# Reshaping an antibody against a heavy-metal-associated domain

The target is a heavy-metal-associated domain-containing protein from Allomuricauda.

Target sequence: MSFLSKNIVPDTRGRIFTTNAETMDDLAEIKRQLLKMKGIDDVTIDHKKYPKELVVRTNRMVSVENIQKEVGKLGFDILSKGIFAI

Starting antibody Fv, numbered sequentially along each chain: VH: QVQLQQSGAEVMKPGASVKISCKGTGYSSKAFVVEWVKQRPGHGLERIGEIIVRRGTTNYNEKFRGKATFTADKSSKTAYMQLSSLTSEDSAVYYCARIEHLIPGFGYWGQGTSVTVSS VL: DVLMTQTPLSLPVSLGDQASISCRSSQSLVNSNSNTYLEWYLQKPGQSPKLLIYKASNLESGVPDRFSGSGSGTDFTLKISRVEAEDLGVYYCFQLRNNIETFGGGTKLEIK

Co-folded model of the target and the binder:
Amino acid sequence: MSFLSKNIVPDTRGRIFTTNAETMDDLAEIKRQLLKMKGIDDVTIDHKKYPKELVVRTNRMVSVENIQKEVGKLGFDILSKGIFAI
Amino acid sequence: QVQLQQSGAEVMKPGASVKISCKGTGYSSKAFVVEWVKQRPGHGLERIGEIIVRRGTTNYNEKFRGKATFTADKSSKTAYMQLSSLTSEDSAVYYCARIEHLIPGFGYWGQGTSVTVSS
Amino acid sequence: DVLMTQTPLSLPVSLGDQASISCRSSQSLVNSNSNTYLEWYLQKPGQSPKLLIYKASNLESGVPDRFSGSGSGTDFTLKISRVEAEDLGVYYCFQLRNNIETFGGGTKLEIK
Repeated sequence: MSFLSKNIVPDTRGRIFTTNAETMDDLAEIKRQLLKMKGIDDVTIDHKKYPKELVVRTNRMVSVENIQKEVGKLGFDILSKGIFAI
Repeated sequence: QVQLQQSGAEVMKPGASVKISCKGTGYSSKAFVVEWVKQRPGHGLERIGEIIVRRGTTNYNEKFRGKATFTADKSSKTAYMQLSSLTSEDSAVYYCARIEHLIPGFGYWGQGTSVTVSS
Repeated sequence: DVLMTQTPLSLPVSLGDQASISCRSSQSLVNSNSNTYLEWYLQKPGQSPKLLIYKASNLESGVPDRFSGSGSGTDFTLKISRVEAEDLGVYYCFQLRNNIETFGGGTKLEIK
């Protein structure tokens, strides 16, 4: 698969992920855990969409696998929706 | 309404162990991450670490590795912290805390548990 | 490690004064899109800490607008435009970058 399907590069648009976490508290916990990761610049949550979406912006290359692993520690899944956020 | 309820004050002898609890009520979170914070008189706030109650996954400030041990009971949304080999430097108020809604800050705090280690 | 240094350690004021509390980090906290994950907490005597400000400048719900936060990079300031008795206590800054979450040493706001 392509480099960009496996990695997030710095981009002001960010990368969209979907998650099976549904409550505001669990989405906030995902956000805080991601914000602690090296290279994560910002995380914004659209809790009004179904499924719930997060936009992850980075200041360096960050692997999608590492993001999935970090969210998995909370017992949730996160999946890349596409290469670029709209 | 959401709350974090901590166990009561403890008076301990040097070398003993103590286990304090933090129970969450009113939370809809499945993961239920709990942070632990130490406050010695005159020493400000110091993060000890966190536990993800759902998975039992822990993250410790390296300063407290070997001193603090986190455990949890998922069904009751209760986090525990055990402090081992107590010394006078462990005399402190210990707080549990959680994030609030979609903000990345600790908006919910327990009332604190005083641990006094007397010789 | 990110070291968080607060000044002053103690800030005596009269009610109605403006107060300014400084927090300095040993490393830059600013991200590429201007968000800065720096928080301010107030701990009143005998109480648990309370979140006042998140992302350097955003007031938590219920915090009076006489509080403001500013700064970027390594230097951050919390200001109180007119100190009230309920504002007295110890103020802490906090940061969460690079899996090293740390509090500043605290600034005690007290009556002169």

Every complex described here is a computer model, and every binding outcome is a prediction drawn from those models rather than a measurement.

## Heavy P104L

In CDR-H3, heavy P104 makes a backbone hydrogen bond to the target's R32. What happens when it becomes leucine?

Predicted binding is improved, and this design becomes the template. Heavy L104 rests against target A28 and K31, although the hydrogen bond is absent from this model. Leucine reaches farther than proline's ring, so it probably covers more of the helix's nonpolar surface.

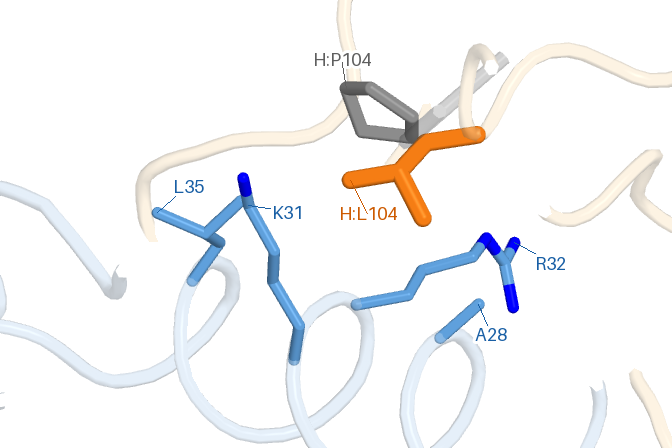
Heavy P104L beside target A28, K31, R32 and L35, with the old side chain in gray, the new one in orange and target residues in blue. In every panel, a dashed line is a polar contact in that particular model; the description keeps to bonds found in a majority of the models.

## Heavy S28K and S29K

These CDR-H1 serines hydrogen bond to target D25 and D26, respectively. How do lysines fare opposite those acids?

The result is a large predicted loss. Neither lysine settles against the target, and heavy A31 loses its contact with target L74. The charges are complementary, but long, flexible side chains seem poor substitutes for short hydrogen-bond donors here.

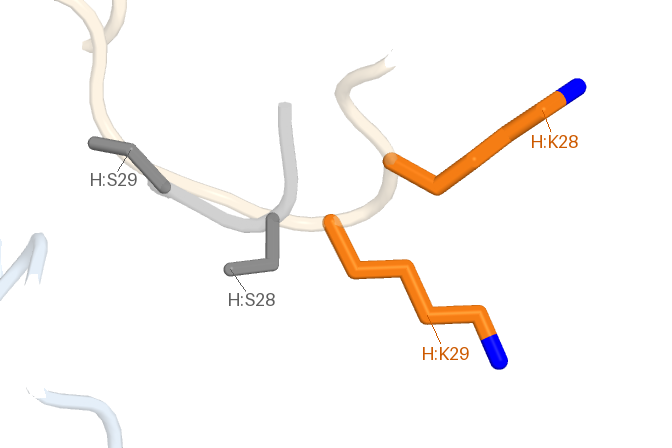
Heavy S28K and S29K, with the old binder overlaid on the new pose and no target residues drawn.

## Light Y37N and R97K

Light Y37, in CDR-L1, lies against target L35 and D42 and hydrogen bonds to the latter. Light R97, in CDR-L3, bonds to the backbone of target I40. What do smaller polar residues do?

They are predicted to weaken binding. Neither keeps a steady contact. Asparagine lacks tyrosine's broad ring and lysine lacks arginine's spread of donors, so either could be responsible.

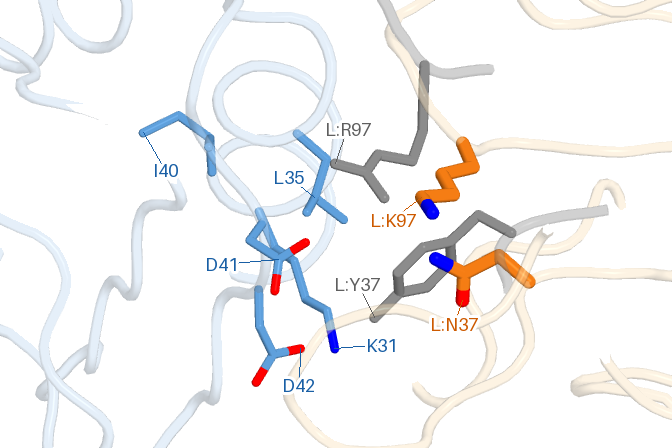
Light Y37N and R97K with target L35, I40, D41 and D42.

## Heavy A31L and light L96A

Heavy A31, in CDR-H1, touches target L74 and makes a backbone hydrogen bond to D26. Light L96, in CDR-L3, leans on target L35. Can one grow while the other shrinks?

Predicted binding is much weaker, and the model cannot place the antibody with confidence. Crowding at heavy 31 and lost hydrophobic contact at light 96 are both plausible, but neither can be confirmed.

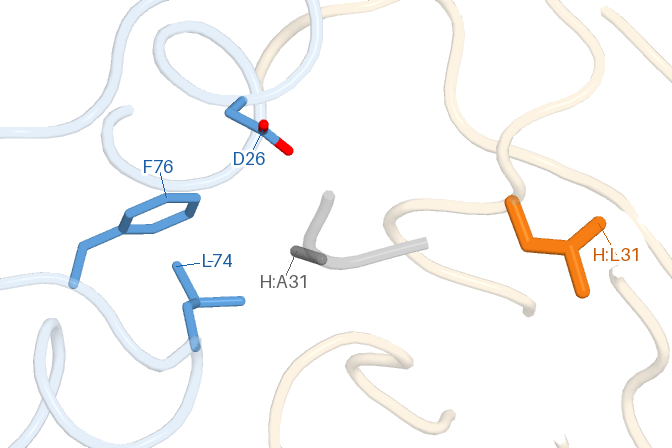
Heavy A31L overlaid on the template's pose, near target D26, L74 and F76.

## Heavy R54F and I99V

In CDR-H2, heavy R54 lies along target G75 and F76, bonding to the G75 backbone. Heavy I99, in CDR-H3, sits on target A28, E29 and R32. How do phenylalanine and valine compare?

The modelled interaction gets weaker. Heavy F54 touches target L74 and G75 without the hydrogen bond, while V99 no longer reaches A28. The heavy serines' bonds to target D25 and D26 also disappear, suggesting that the fit shifts beyond the changed positions.

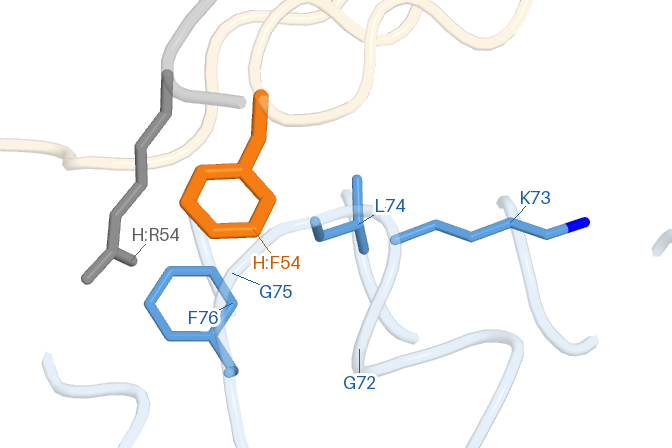
Heavy R54F with target K73, L74, G75 and F76.

## Heavy A31I and light L96S

Heavy A31 meets target D26 and L74, and light L96 meets target L35. What about isoleucine and serine at these positions?

Predicted binding is sharply reduced. Heavy I31 keeps its backbone bond and touches target D26, E29, L74 and F76, but light S96 finds no stable partner. Serine may leave the target's L35 poorly covered, or isoleucine may push the helix away. Extra contacts at one position do not ensure a better fit.

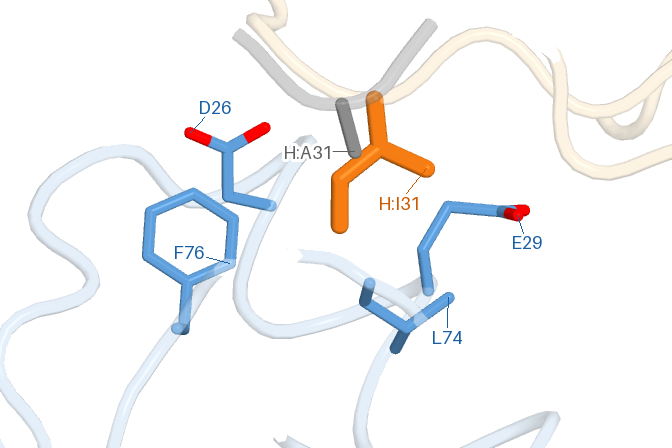
Heavy A31I among target D26, E29, L74 and F76.

## Heavy I52Q and I99M

Heavy I52, in CDR-H2, nestles against target K73 and L74, while heavy I99 covers A28, E29 and R32. What follows from swapping in glutamine and methionine?

The modelled interaction gets much weaker. Heavy Q52 retains only target L74, and M99 keeps the same neighbors. A polar amide may suit the leucine and the lysine's hydrocarbon stem poorly, and flexible methionine may fit less snugly than isoleucine.

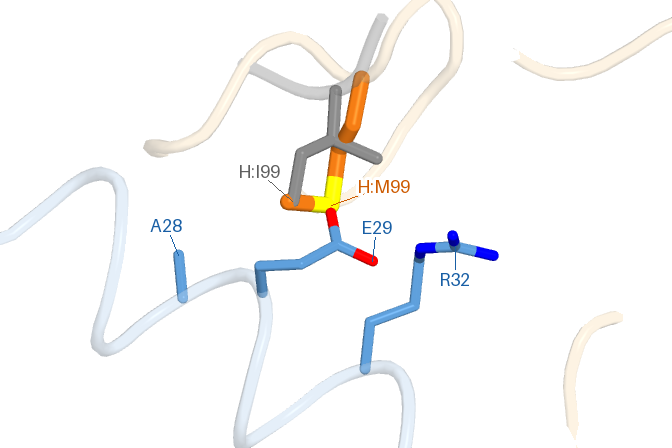
Heavy I99M with target A28, E29 and R32.

## Heavy I99L and light Y37W

Heavy I99 rests on target A28, E29 and R32, and light Y37 spans target L35 and D42. How does the interface take two chemically similar replacements?

This pair gives a predicted loss. Heavy L99 keeps its partners, but light W37 touches only target L35, and light N99 loses its backbone bond to target K36. Shape may be the issue: leucine branches differently from isoleucine, and tryptophan is bulkier than tyrosine.

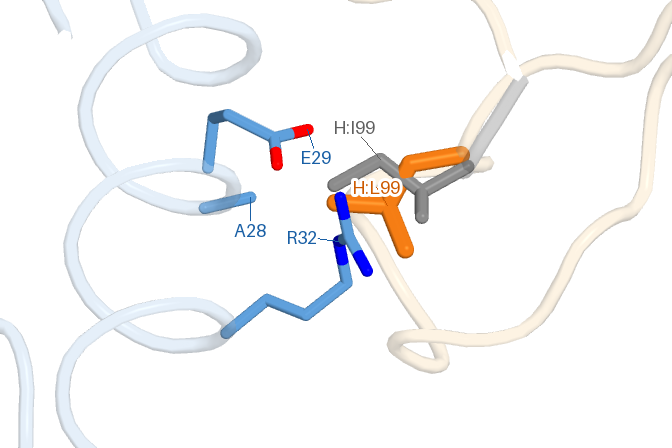
Heavy I99L against target A28, E29 and R32.

## Heavy K30Y and light N99I

Both residues bond through their backbones, heavy K30 in CDR-H1 to target D26 and light N99 in CDR-L3 to target K36. Do their side chains matter?

Together, the changes are predicted to weaken binding greatly. Heavy Y30 keeps its bond and reaches target F76, a contact heavy R54 loses. Light I99 touches target K36 but drops the backbone bond, perhaps because a branched side chain favors a different loop shape.

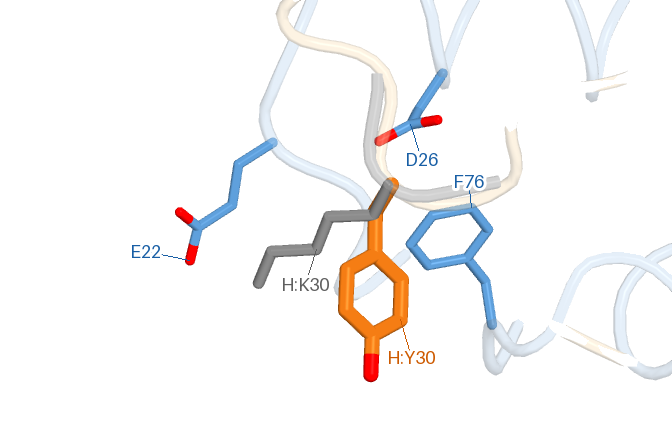
Heavy K30Y near target E22, D26 and F76.

## Heavy E50G and I52R

In CDR-H2, heavy E50 forms salt bridges with target R32 and K36 and a hydrogen bond with Q33. Heavy I52 contacts target K73 and L74. What do glycine and arginine make of this surface?

Predicted binding is far weaker, with no reliable arrangement of the complex. Electrostatics offers a likely reason: the pair removes an acid facing basic residues and adds a positive charge near the target's K73.

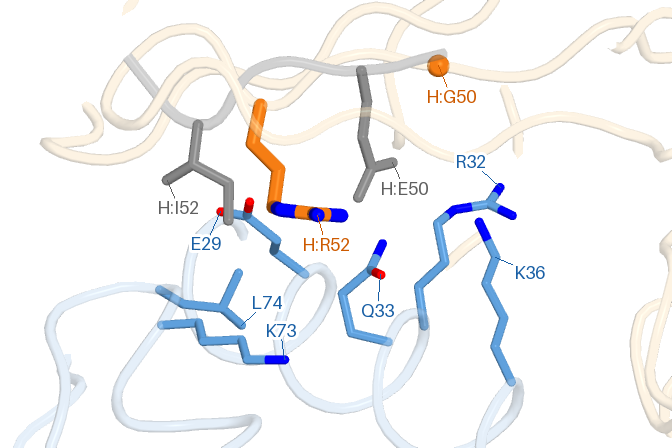
Heavy E50G and I52R with target R32, Q33, K36, K73 and L74.

## Heavy S28T and light N31Y

Heavy S28 hydrogen bonds to target D25. Light N31, in CDR-L1, touches target D41 and bonds to its backbone. What is the effect of threonine and tyrosine?

Predicted binding is essentially unchanged, so the template stays. Heavy T28 preserves the hydroxyl and its bond. Light Y31 spreads over target L35, I40 and D41 and bonds to the L35 backbone, but neighboring residues let go of target D42. The gains and losses may cancel.

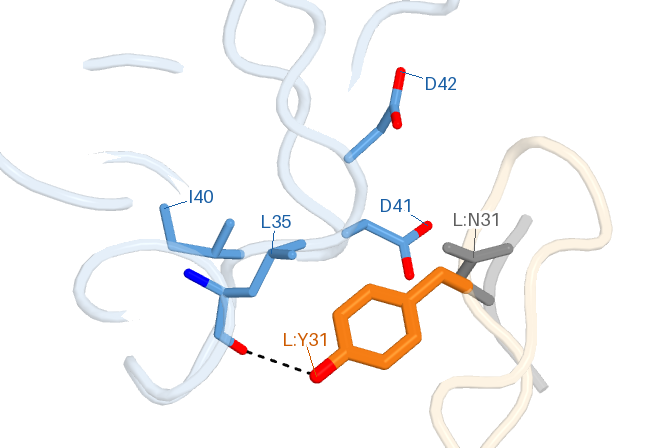
Light N31Y with target L35, I40, D41 and D42.

## Heavy R54M and light N33Y

Heavy R54 contacts target G75 and F76, and light N33, in CDR-L1, hydrogen bonds to target D42. How do more hydrophobic residues perform?

Predicted binding is reduced. Heavy M54 has no lasting contact, while light Y33 lies across target D41, D42 and R57 without the hydrogen bond. A large ring may suit that charged patch poorly, though the two changes cannot be separated.

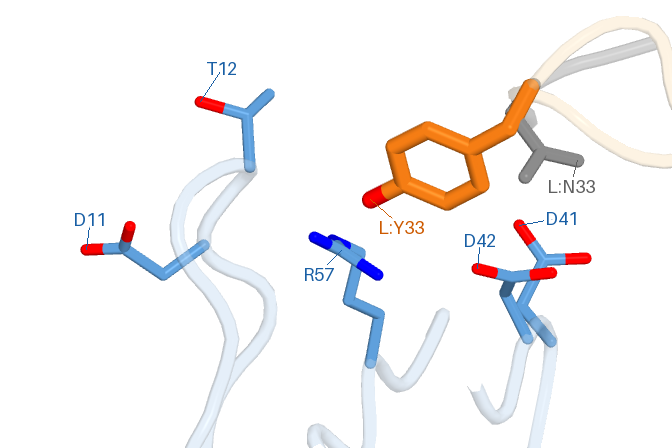
Light N33Y near target D41, D42 and R57.

## Heavy S28T and H101S

Heavy S28 and CDR-H3's heavy H101 both hydrogen bond to target D25, and the histidine also presses on M24 and D25. What happens with threonine and serine there?

The pair is predicted to strengthen binding, and both changes enter the template. Each still bonds to target D25, though heavy S101 gives up M24. New hydrogen bonds link the heavy V33 backbone to target E29 and heavy R54 to the target L74 backbone. Compact hydroxyl side chains may let the loops settle closer.

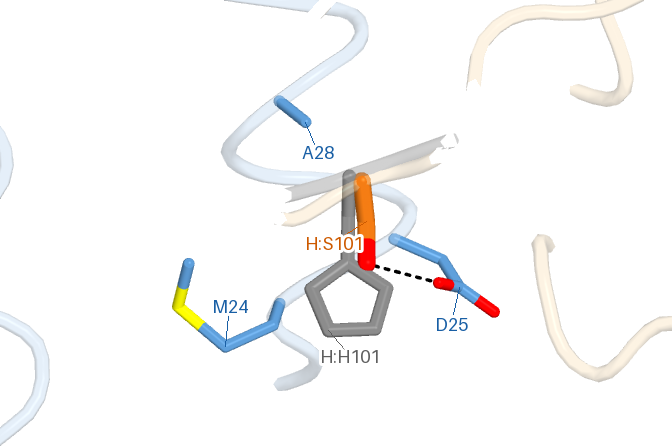
Heavy H101S beside target M24, D25 and A28.

## Light N31Y

Light N31 still touches target D41 and bonds to its backbone. What does tyrosine do alone in this template?

It makes no real difference to predicted binding and is not kept. Light Y31 again bonds to the target L35 backbone, while light Y37 loses target D42, apparently an even trade. This hints that heavy S28T was also neutral in their earlier pairing, and that H101S drove the preceding predicted gain, although H101S is not tested alone.

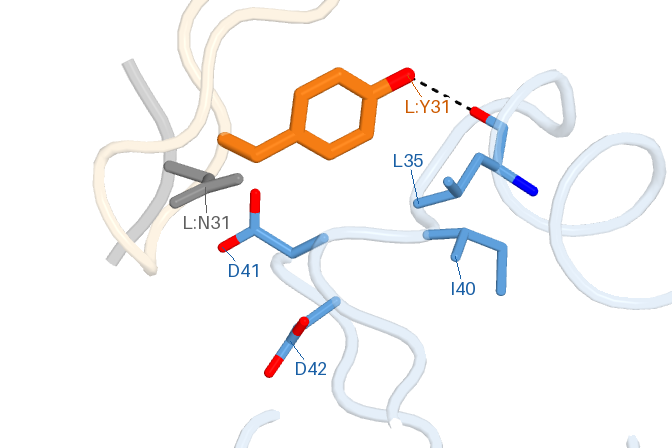
Light N31Y alongside target L35, I40, D41 and D42.

## Heavy A31Q and light E101Q

Heavy A31 sits by target D26 and L74. Light E101, in CDR-L3, makes salt bridges with target R32 and K36. Can glutamine serve in both places?

A steep predicted loss follows, and the model finds no convincing binding position. Glutamine keeps glutamate's shape but removes the charge that complements those basic residues. It also adds bulk at heavy 31, so there are two plausible causes.

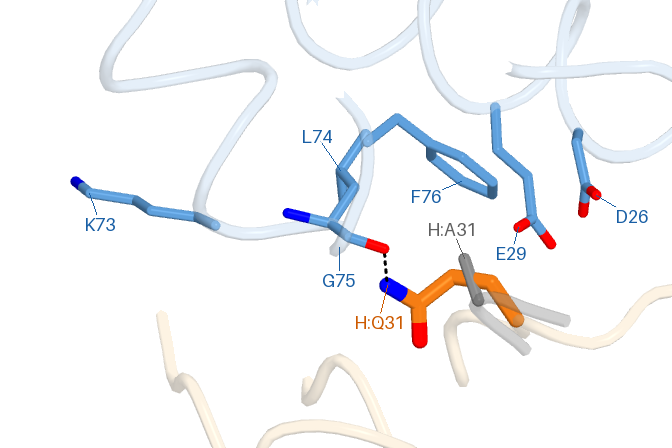
Heavy A31Q with target D26, E29, L74 and F76.

## Heavy R54L

Heavy R54 now bonds to the backbones of target L74 and G75 and rests on G75. How does leucine compare?

Predicted binding holds about level, and the template keeps arginine. Heavy L54 only grazes those residues, but heavy K30 and A31 pick up target F76, possibly compensating. Arginine therefore looks dispensable, and the earlier predicted losses with R54F and R54M may owe more to their accompanying changes.

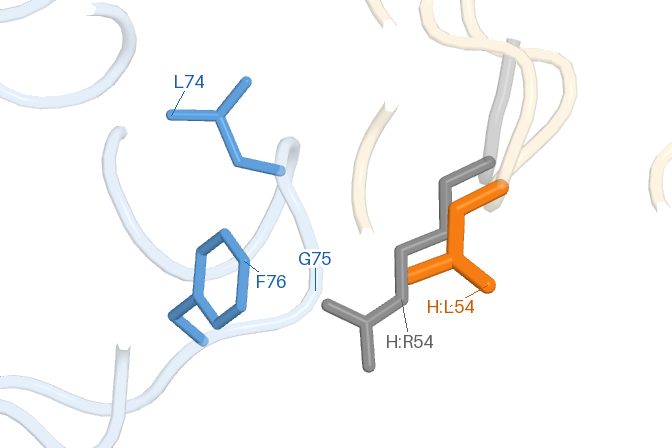
Heavy R54L with target L74, G75 and F76.

## Heavy R55T and light L96W

Heavy R55, in CDR-H2, bonds to the target G72 backbone and touches K73 and G75. Light L96 contacts target R32 and L35. What comes of shrinking the first and enlarging the second?

The modelled interaction gets stronger, and both changes join the template. Heavy T55 bonds to the target K73 backbone and fits against K73 and L74. Light W96 covers target R32, L35 and K36, while light Y37 releases D42. Threonine removes a positive charge beside a lysine, and tryptophan offers a broad face to leucine and basic side chains. Either or both could explain the predicted gain.

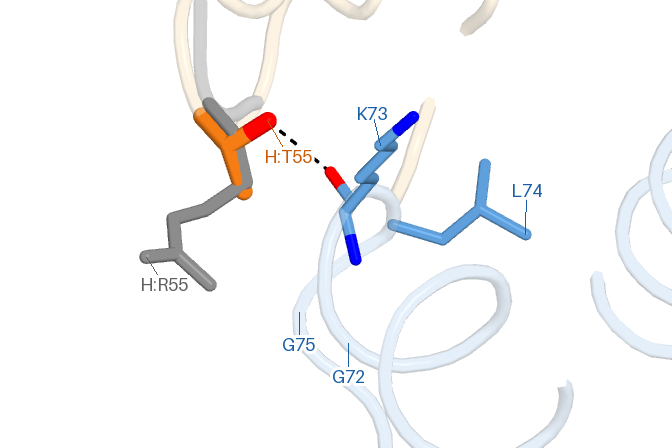
Heavy R55T with target G72, K73, L74 and G75.

## Light S32Y and N33T

In CDR-L1, light S32 hydrogen bonds to target D41 through its backbone and side chain, while light N33 now just brushes D42. How do tyrosine and threonine fare?

Predicted binding is about the same, and neither change is kept. Light Y32 has no consistent contact, but T33 bonds to target D41. The neighboring hydroxyl seems to take over serine's job.

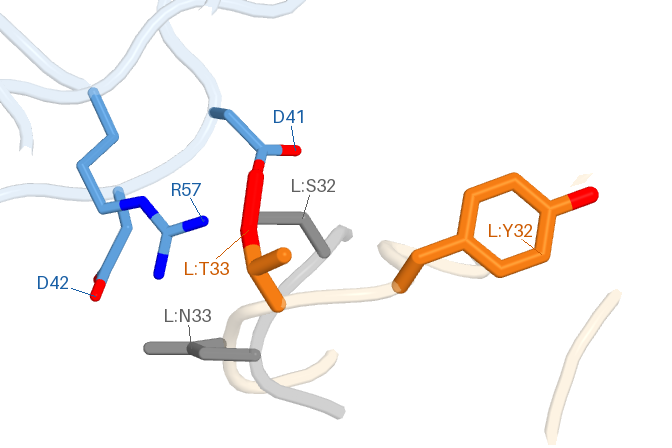
Light S32Y and N33T near target D41, D42 and R57.

## The best design

The best design carries heavy S28T, H101S, P104L and R55T, plus light L96W. Its predicted binding is much stronger than the starting antibody's, and its interface is modelled with confidence.

Final sequence: VH: QVQLQQSGAEVMKPGASVKISCKGTGYTSKAFVVEWVKQRPGHGLERIGEIIVRTGTTNYNEKFRGKATFTADKSSKTAYMQLSSLTSEDSAVYYCARIESLILGFGYWGQGTSVTVSS VL: DVLMTQTPLSLPVSLGDQASISCRSSQSLVNSNSNTYLEWYLQKPGQSPKLLIYKASNLESGVPDRFSGSGSGTDFTLKISRVEAEDLGVYYCFQWRNNIETFGGGTKLEIK

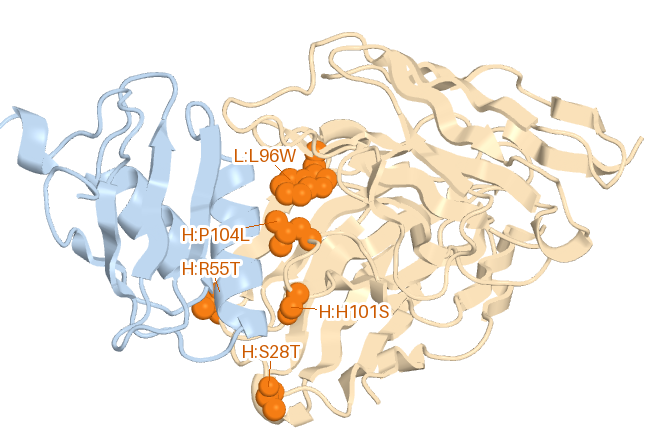
The final complex, with the target in pale blue, the binder in pale orange and side chains that differ from the start as orange spheres.

## What this target wants

The predictions favor nonpolar cover along the target helix spanning A28 to K36. Leucine at heavy 104 has the clearest support, since it was tested alone. Isoleucine at heavy 99, tyrosine at light 37 and a large hydrophobic residue at light 96, especially tryptophan, complete that cover, though this evidence comes from paired changes.

They also favor matched charges, with glutamates at heavy 50 and light 101 facing target K36, and heavy R98 opposite target E29. Near target D25 and D26, short hydroxyl side chains suit heavy 28, 29 and 101. Target K73 and L74 pair well with heavy I52 and T55.

Heavy 54 and light 31 to 33 appear more forgiving, although tyrosine at light 33 is part of a predicted loss. The models argue against enlarging heavy A31, shrinking light 96, placing lysines at heavy 28 and 29, making heavy 52 polar or charged, and removing the acids that face target K36. They also favor keeping heavy K30 and light N99, whose backbones bond to the target.